Substitutions in a minibinder against an RGS domain-containing protein

The starting design was a helical minibinder of 93 residues, and its target was an RGS domain-containing protein from Ditrysia, possibly a single domain of it. All structures and binding effects described here were predicted by computation, not measured in a laboratory.

Target sequence: MEKCFVACGCDDQEGVTKGDLDRFTDKIENVLNDEKGRRLFRNFMFTTKMKDGRRTLDFLEHIERLLGYSEDAESTSYRNYLRDFDRLIDEAERIEELDFATMERLAIARDSENKDEMEAALKLLKVEAIKALRREYSAFRRHFIPNN

Starting design: NKKEELEKELEKLKKAFEKILEKMIKKADEEDQEFLERERKAIKDVYKGSIPAYIEMLNVLVAYDPDEEAKKLLEKFKKLLEKKRKVEEEENQ

The predicted pose of the binder on its target:
């Protein structure tokens, strides 16, 4: 029995269950930590033309790759990590919700070239990226929770 | 046999889907192209070309840009899913 991935809900198809929707509309972390939830959220932002939200979600996924990348030290050079970190900084400048203090912390960590400091900055940046999706997530909740 | 006919119809609908998707990608800006290419790959790689995956994507595409070809194709996929369910029910009895 194949799972349903209907973006507007699932009335005669299988995939995203009612229990899934209850979890997904409870808090954003339940969406972002679930493959089905993340896809549903991204599809919702595509359909509603929320390009800023999609850019922020892509940015969040880049942060996640860098966090996993530093755990795979044997597979890539540290120089490649630094270059990819620099690309992340460029992407961060396009995220309007990130304030100057956040950008400064990121730059300081990068200049240190210290893996522990860079990883700590990435973890804090991940939190800020999730906060930057607050408006889009509110719209997502209103869409999938009928107001009756 | 009935299963072979369903698979032939599915392949025909998949080809129609690809034509519609290509037209949308050609009109899309870079960010939308990246989204559409990601979904094309996910349908194949993650969802293994399942009928529900095509139905979900078509619902998204129609909601984004109402297109009569996409709407007709969506209904054809829904009918094919119903046919597939009936054939599977008959074999399980």
């Amino acid at each position: 029995m194949e799972k349903c991935f209907v973006a507007c809900g699932c009335d005669d198809q299988e995939g995203v269950t009612k229990g899934d929707l209850d979890r997904f509309t409870d808090k954003i972390e339940n969406v972002l930590n679930d493959e089905k939830g993340r896809r549903l959220f991204r599809n919702f932002m595509f359909t509603t033309k929320m390009k800023d939200g999609r850019r922020t979600l892509d940015f969040l996924e880049h942060i996640e790759r860098l966090l996993g990348y530093s755990e795979d030290a044997e597979s890539t050079s540290y120089r490649n990590y630094l270059r990819d970190f620099d690309r992340l900084i460029d992407e961060a400048e396009r995220i309007e919700e990130l304030d100057f203090a956040t950008m400064e912390r990121l730059a300081i960590a990068r200049d240190s070239e210290n893996k522990d400091e860079m990883e700590a900055a990435l973890k804090l940046l991940k939190v800020e990226a999730i906060k930057a999706l607050r408006r889009e997530y509110s719209a997502f909740r209103r869409h999938f929770i009928p107001n009756n | 046999n009935k299963k072979e006919e369903l698979e032939k119809e599915l392949e025909k609908l998949k080809k129609a889907f690809e034509k519609i998707l290509e037209k949308m990608i050609k009109k899309a800006d870079e960010e939308d192209q990246e989204f559409l290419e990601r979904e094309r790959k996910a349908i194949k790689d993650v969802y293994k070309g399942s009928i529900p995956a095509y139905i979900e994507m078509l619902n998204v595409l129609v909601a984004y840009d109402p297109d009569e070809e996409a709407k007709k194709l969506l209904e054809k996929f829904k009918k094919l899913l119903e046919k597939k369910r009936k054939v599977e029910e008959e074999e399980n009895q």

The binder sat with its second and third helices against a largely helical surface of the target. Binder residues F35, L36, V60 and Y64 gathered around target F46, while binder A63 rested on target T47. Charged pairs bordered this patch. At one end, binder D29, E31 and D32 formed salt bridges with target K51, R55 and R54, respectively. Further along, binder R38 paired with target D58 and E61, and binder E39 and E56 both paired with target R39.

Each round altered the best design so far, called the template.

Round 1. Due to A42I, the predicted interaction was reinforced. In helix 2, the alanine had made no steady contact, whereas the longer isoleucine just reached target R39. The added nonpolar surface may have helped, but so light a touch explains little, especially as binder R38 lost its salt bridge to target D58. This design became the template.

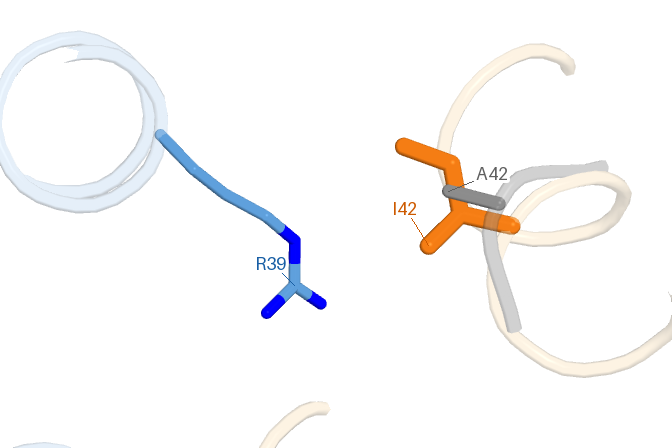
A42I beside target R39, with the old side chain in gray, the new one in orange and the target in blue. Here and below, any dashes link polar atoms that lie close in one sampled model; the description keeps to bonds found in a majority of the models.

Round 2. The V60L and Y64L substitutions together greatly reduced predicted affinity for the target. In helix 3, V60 had lain against target N43 and F46, and Y64 against target F46, T47 and K49. With both leucines present, the binder could not be placed reliably. Crowding at position 60 or loss of the ring at 64 could have been responsible, and neither substitution was kept.

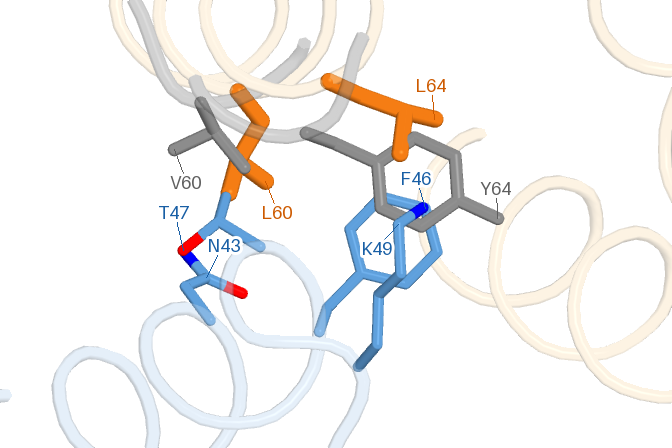
V60L and Y64L with target N43, F46, T47 and K49.

Round 3. Consider I42L with E56D: the pair left modelled binding about the same. Leucine grazed target R39 as isoleucine had. In helix 3, aspartate preserved the glutamate's salt bridge to target R39 and its contact with target V6, and also met target A7. Binder R38 regained its link to target D58. These conservative exchanges brought no clear benefit, so the template stood.

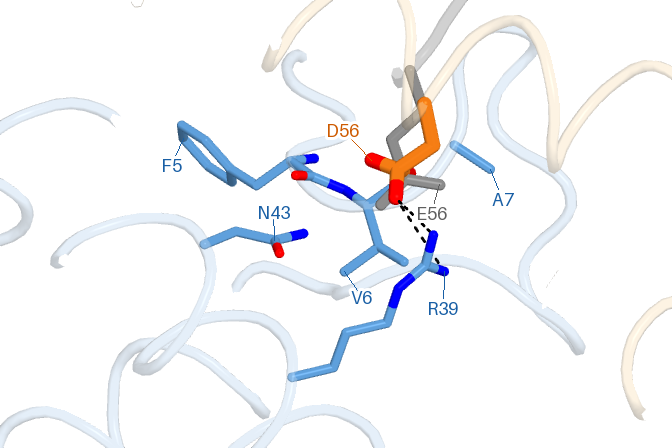
E56D among target F5, V6, A7, R39 and N43.

Round 4. When R38Y was introduced, the prediction was much looser binding. The arginine in helix 2 had paired with target E61, despite lying against the like charge of target R42. The tyrosine variant had no dependable bound arrangement. Removing the positive charge probably cost more in attraction than it saved in repulsion, and the arginine stayed.

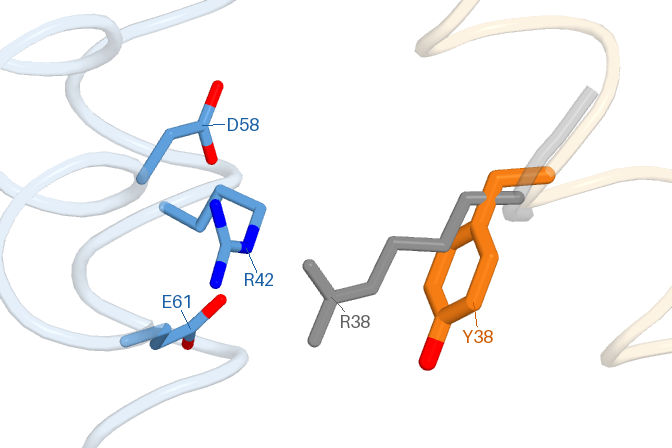
R38Y with target R42, D58 and E61.

Round 5. There was reason to expect that E56Y with Y64F made binding stronger. Tyrosine 56 gave up the salt bridge to target R39, instead lying against target R39 and N43 and hydrogen bonding to the latter. Phenylalanine 64 still met target F46, T47 and K49, suggesting that the old hydroxyl was dispensable. Elsewhere, binder R38 recovered its bridge to target D58, and binder Y47 stopped resting on target R39. The gain could not be assigned to either substitution alone, and both entered the template.

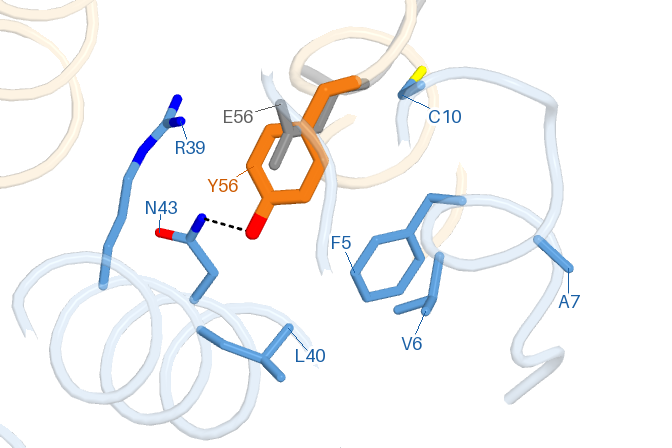
E56Y and its target surroundings, including V6, A7, R39, L40 and N43.

Round 6. Due to L36V, the computed interaction was undermined. The leucine in helix 2 had only brushed target F46, and the shorter valine made no lasting contact with the target. Even that marginal reach may have been useful, although valine also suits a helix less well than leucine does. The template kept L36.

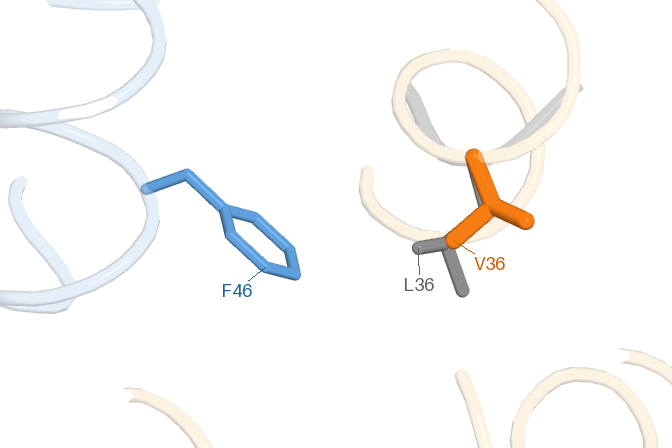
L36V near target F46.

Round 7. The R38Y substitution, tried on the newer template, reduced predicted affinity. Here the arginine had bridged to both D58 and E61 of the target while leaning on target R42, and tyrosine held none of these contacts. The penalty was less severe than in round 4, but it again suggested that this acidic patch needed a positive partner. The substitution was dropped.

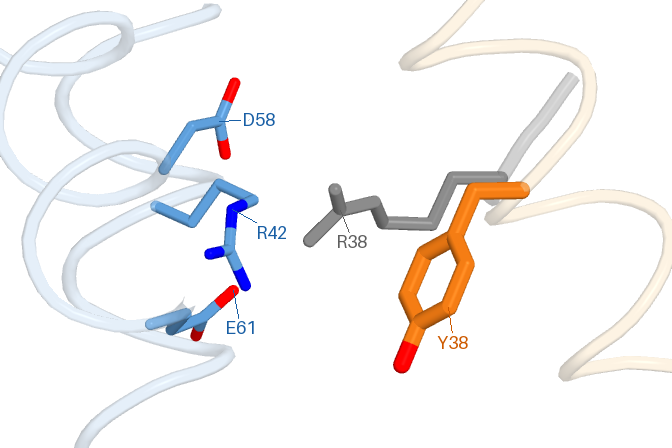
R38Y alongside target R42, D58 and E61.

Round 8. Take N59D with F64V: together they badly hurt predicted binding. In helix 3, position 59 traded a faint contact with target C8 for faint ones with target F5 and V6. Valine 64 still met target F46 and T47 but no longer reached target K49, while binder Y47 settled back against target R39. Loss of the broad ring was a plausible cause, though the new negative charge could also have contributed. Neither was carried forward.

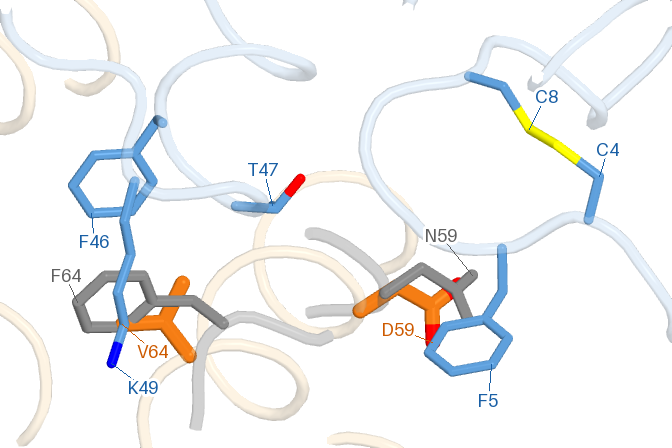
F64V and N59D with target C4, F5, C8, F46, T47 and K49.

Round 9. With E39F introduced, modelled binding became far looser. The binder's glutamate in helix 2 had formed a salt bridge with target R39, and the variant could not be positioned on the target with any certainty. A bulky, uncharged ring was presumably a poor replacement for the arginine's acidic partner. The template retained E39.

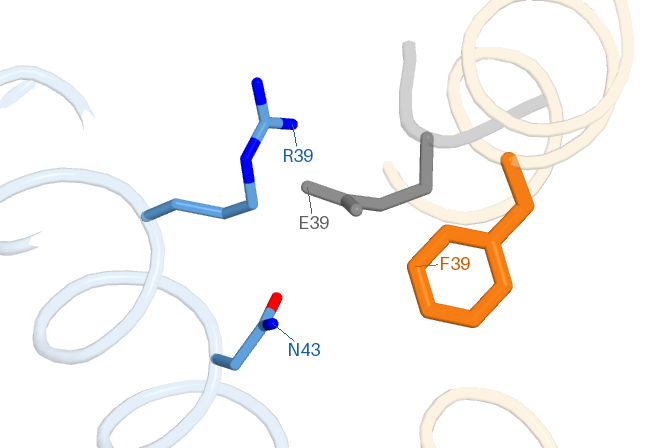
Binder substitution E39F beside target R39 and N43.

Round 10. There was reason to expect that R38Y with P52L made binding much weaker. Tyrosine again lost the arginine's contacts with target R42, D58 and E61. In helix 3, the proline had skimmed target C10 and E14, whereas leucine lay against target D11 and E14. Since R38Y alone had cost less on this same template, P52L appeared to add harm, perhaps by putting a greasy group among acidic residues or by altering the start of the helix. Both were discarded.

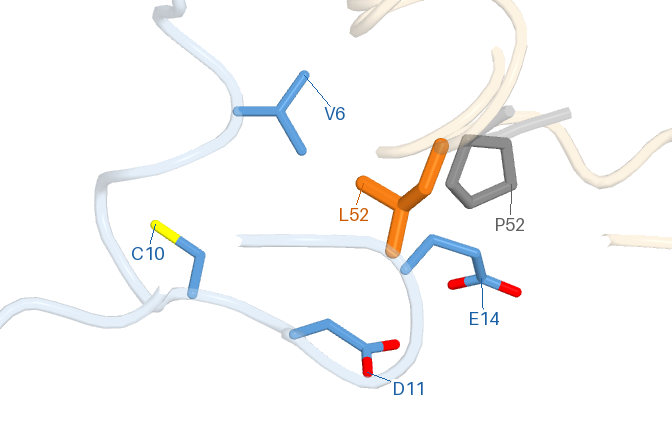
P52L with target V6, C10, D11 and E14.

Round 11. After I20V, the predicted interaction was essentially undisturbed. Neither side chain at this helix 1 position made steady contact with the target, which probably explained the tolerance. A salt bridge appeared between binder R85 and target D11 without any clear benefit, and the template remained as it was.

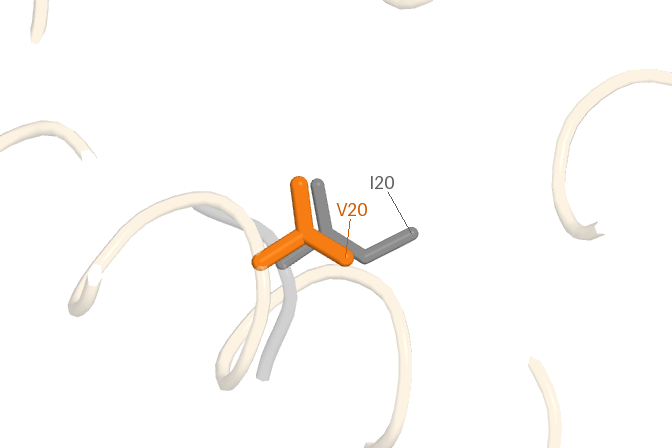
I20V in the binder, with no target residue near enough to be drawn.

Round 12. The F64L substitution sharply reduced computed affinity. Phenylalanine had spanned target F46, T47 and K49, but with leucine no trustworthy placement emerged. This round isolated position 64, which had changed alongside other positions in rounds 2 and 8. Leucine is also hydrophobic, so the site seemed to depend on the reach and flat face of an aromatic ring. F64 stayed.

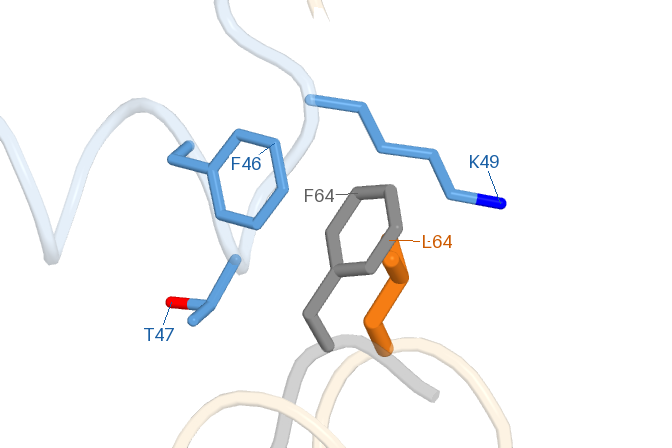
F64L with target F46, T47 and K49.

Round 13. Consider F35H with N59Q: the pair helped predicted binding. In helix 2, histidine preserved the phenylalanine's contacts with target R42, N43 and F46, and its polar ring added a hydrogen bond to N43. Glutamine 59 rested on target V6, where asparagine had only grazed target C8. Binder E39 also gained a hydrogen bond to target N43, while binder L36 and Y47 settled against target F46 and R39, respectively. Better pairing with the N43 amide may have mattered, but neither substitution was tested alone. Both joined the template.

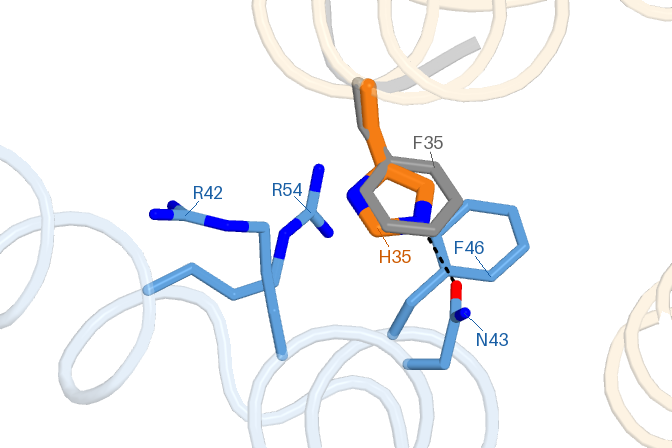
F35H among target R42, N43, F46 and R54.

Round 14. When I51V was introduced, modelled binding held steady. Although position 51 lay in helix 3, neither isoleucine nor valine engaged the target consistently, so trimming a methyl group apparently mattered little. The template kept I51.

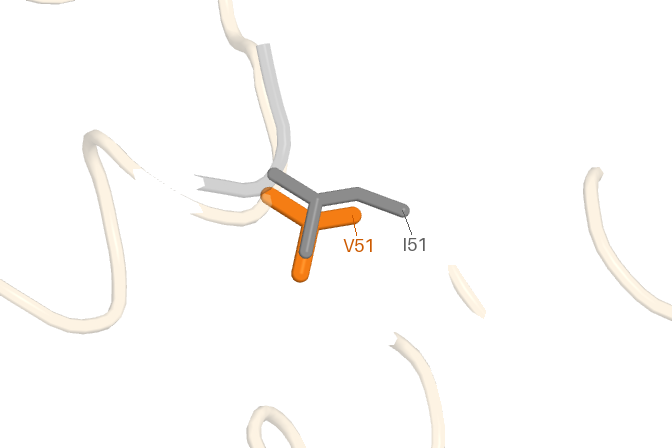
I51V in the binder, with no target residue close enough to show.

Round 15. There was reason to expect that R85Y made binding neither stronger nor weaker. The arginine in helix 4 had formed a salt bridge with D11 in a target loop, and tyrosine made no stable contact. This outlying pair seemed to contribute little, as is common for salt bridges exposed to water. The substitution was not adopted.

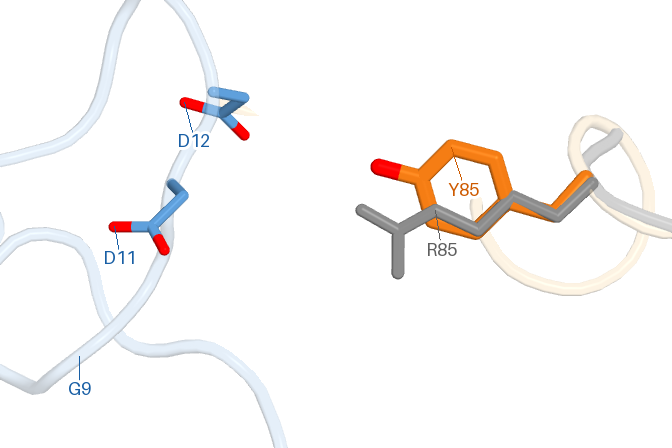
R85Y near target G9, D11 and D12.

Round 16. Due to D32Y, the predicted interaction was severely undermined. The aspartate in helix 2 had both nestled against target F46 and paired with target R54, and the variant found no reliable position on the target. Tyrosine removed the charge and added bulk, either of which could have disrupted this corner of the interface. D32 was retained.

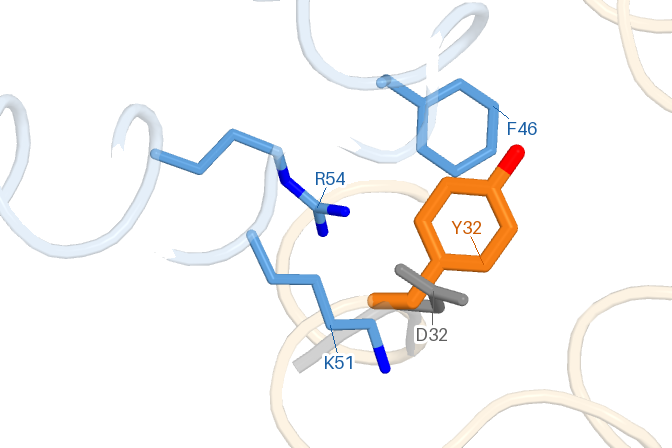
D32Y laid onto the earlier design's pose, with target F46, K51 and R54.

The best design overall was the template from round 13, carrying F35H, A42I, E56Y, N59Q and Y64F. It was predicted to bind far better than the starting design, and its interface was modelled with confidence.

Final design: NKKEELEKELEKLKKAFEKILEKMIKKADEEDQEHLERERKIIKDVYKGSIPAYIYMLQVLVAFDPDEEAKKLLEKFKKLLEKKRKVEEEENQ

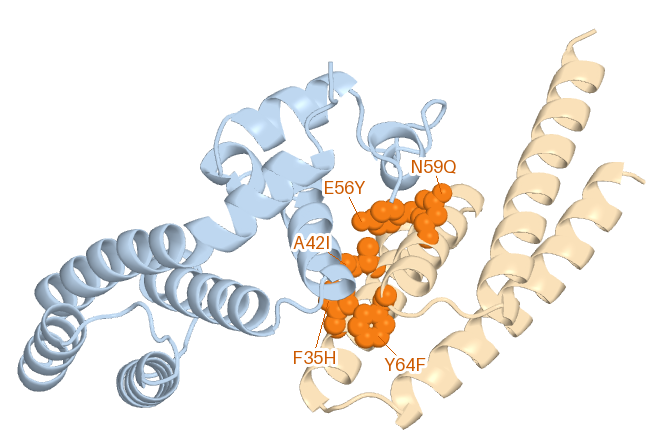
The whole final complex, with the target in pale blue, the binder in pale orange and the side chains that differ from the start as orange spheres.

The predictions favored a binder that covered target F46 and T47 closely. That meant an aromatic ring at binder position 64 and leucine rather than valine at 36, with V60 and A63 completing the patch. Around target N43, the favored design offered rings able to both pack and hydrogen bond, binder H35 and Y56, although each arrived with a second substitution. Binder Q59 lay on target V6, and at binder position 42 a larger aliphatic side chain did better than alanine beside target R39.

The predictions also favored matching charges around this core: an acid at binder position 32 for target R54, arginine at 38 for target D58 and E61, and an acid at 39 for target R39. The changes to avoid were aromatic replacements of those charged residues, smaller aliphatic side chains at binder position 64, and probably leucine in place of binder P52. Binder positions 20, 51 and 85 tolerated the substitutions tried, with no predicted gain.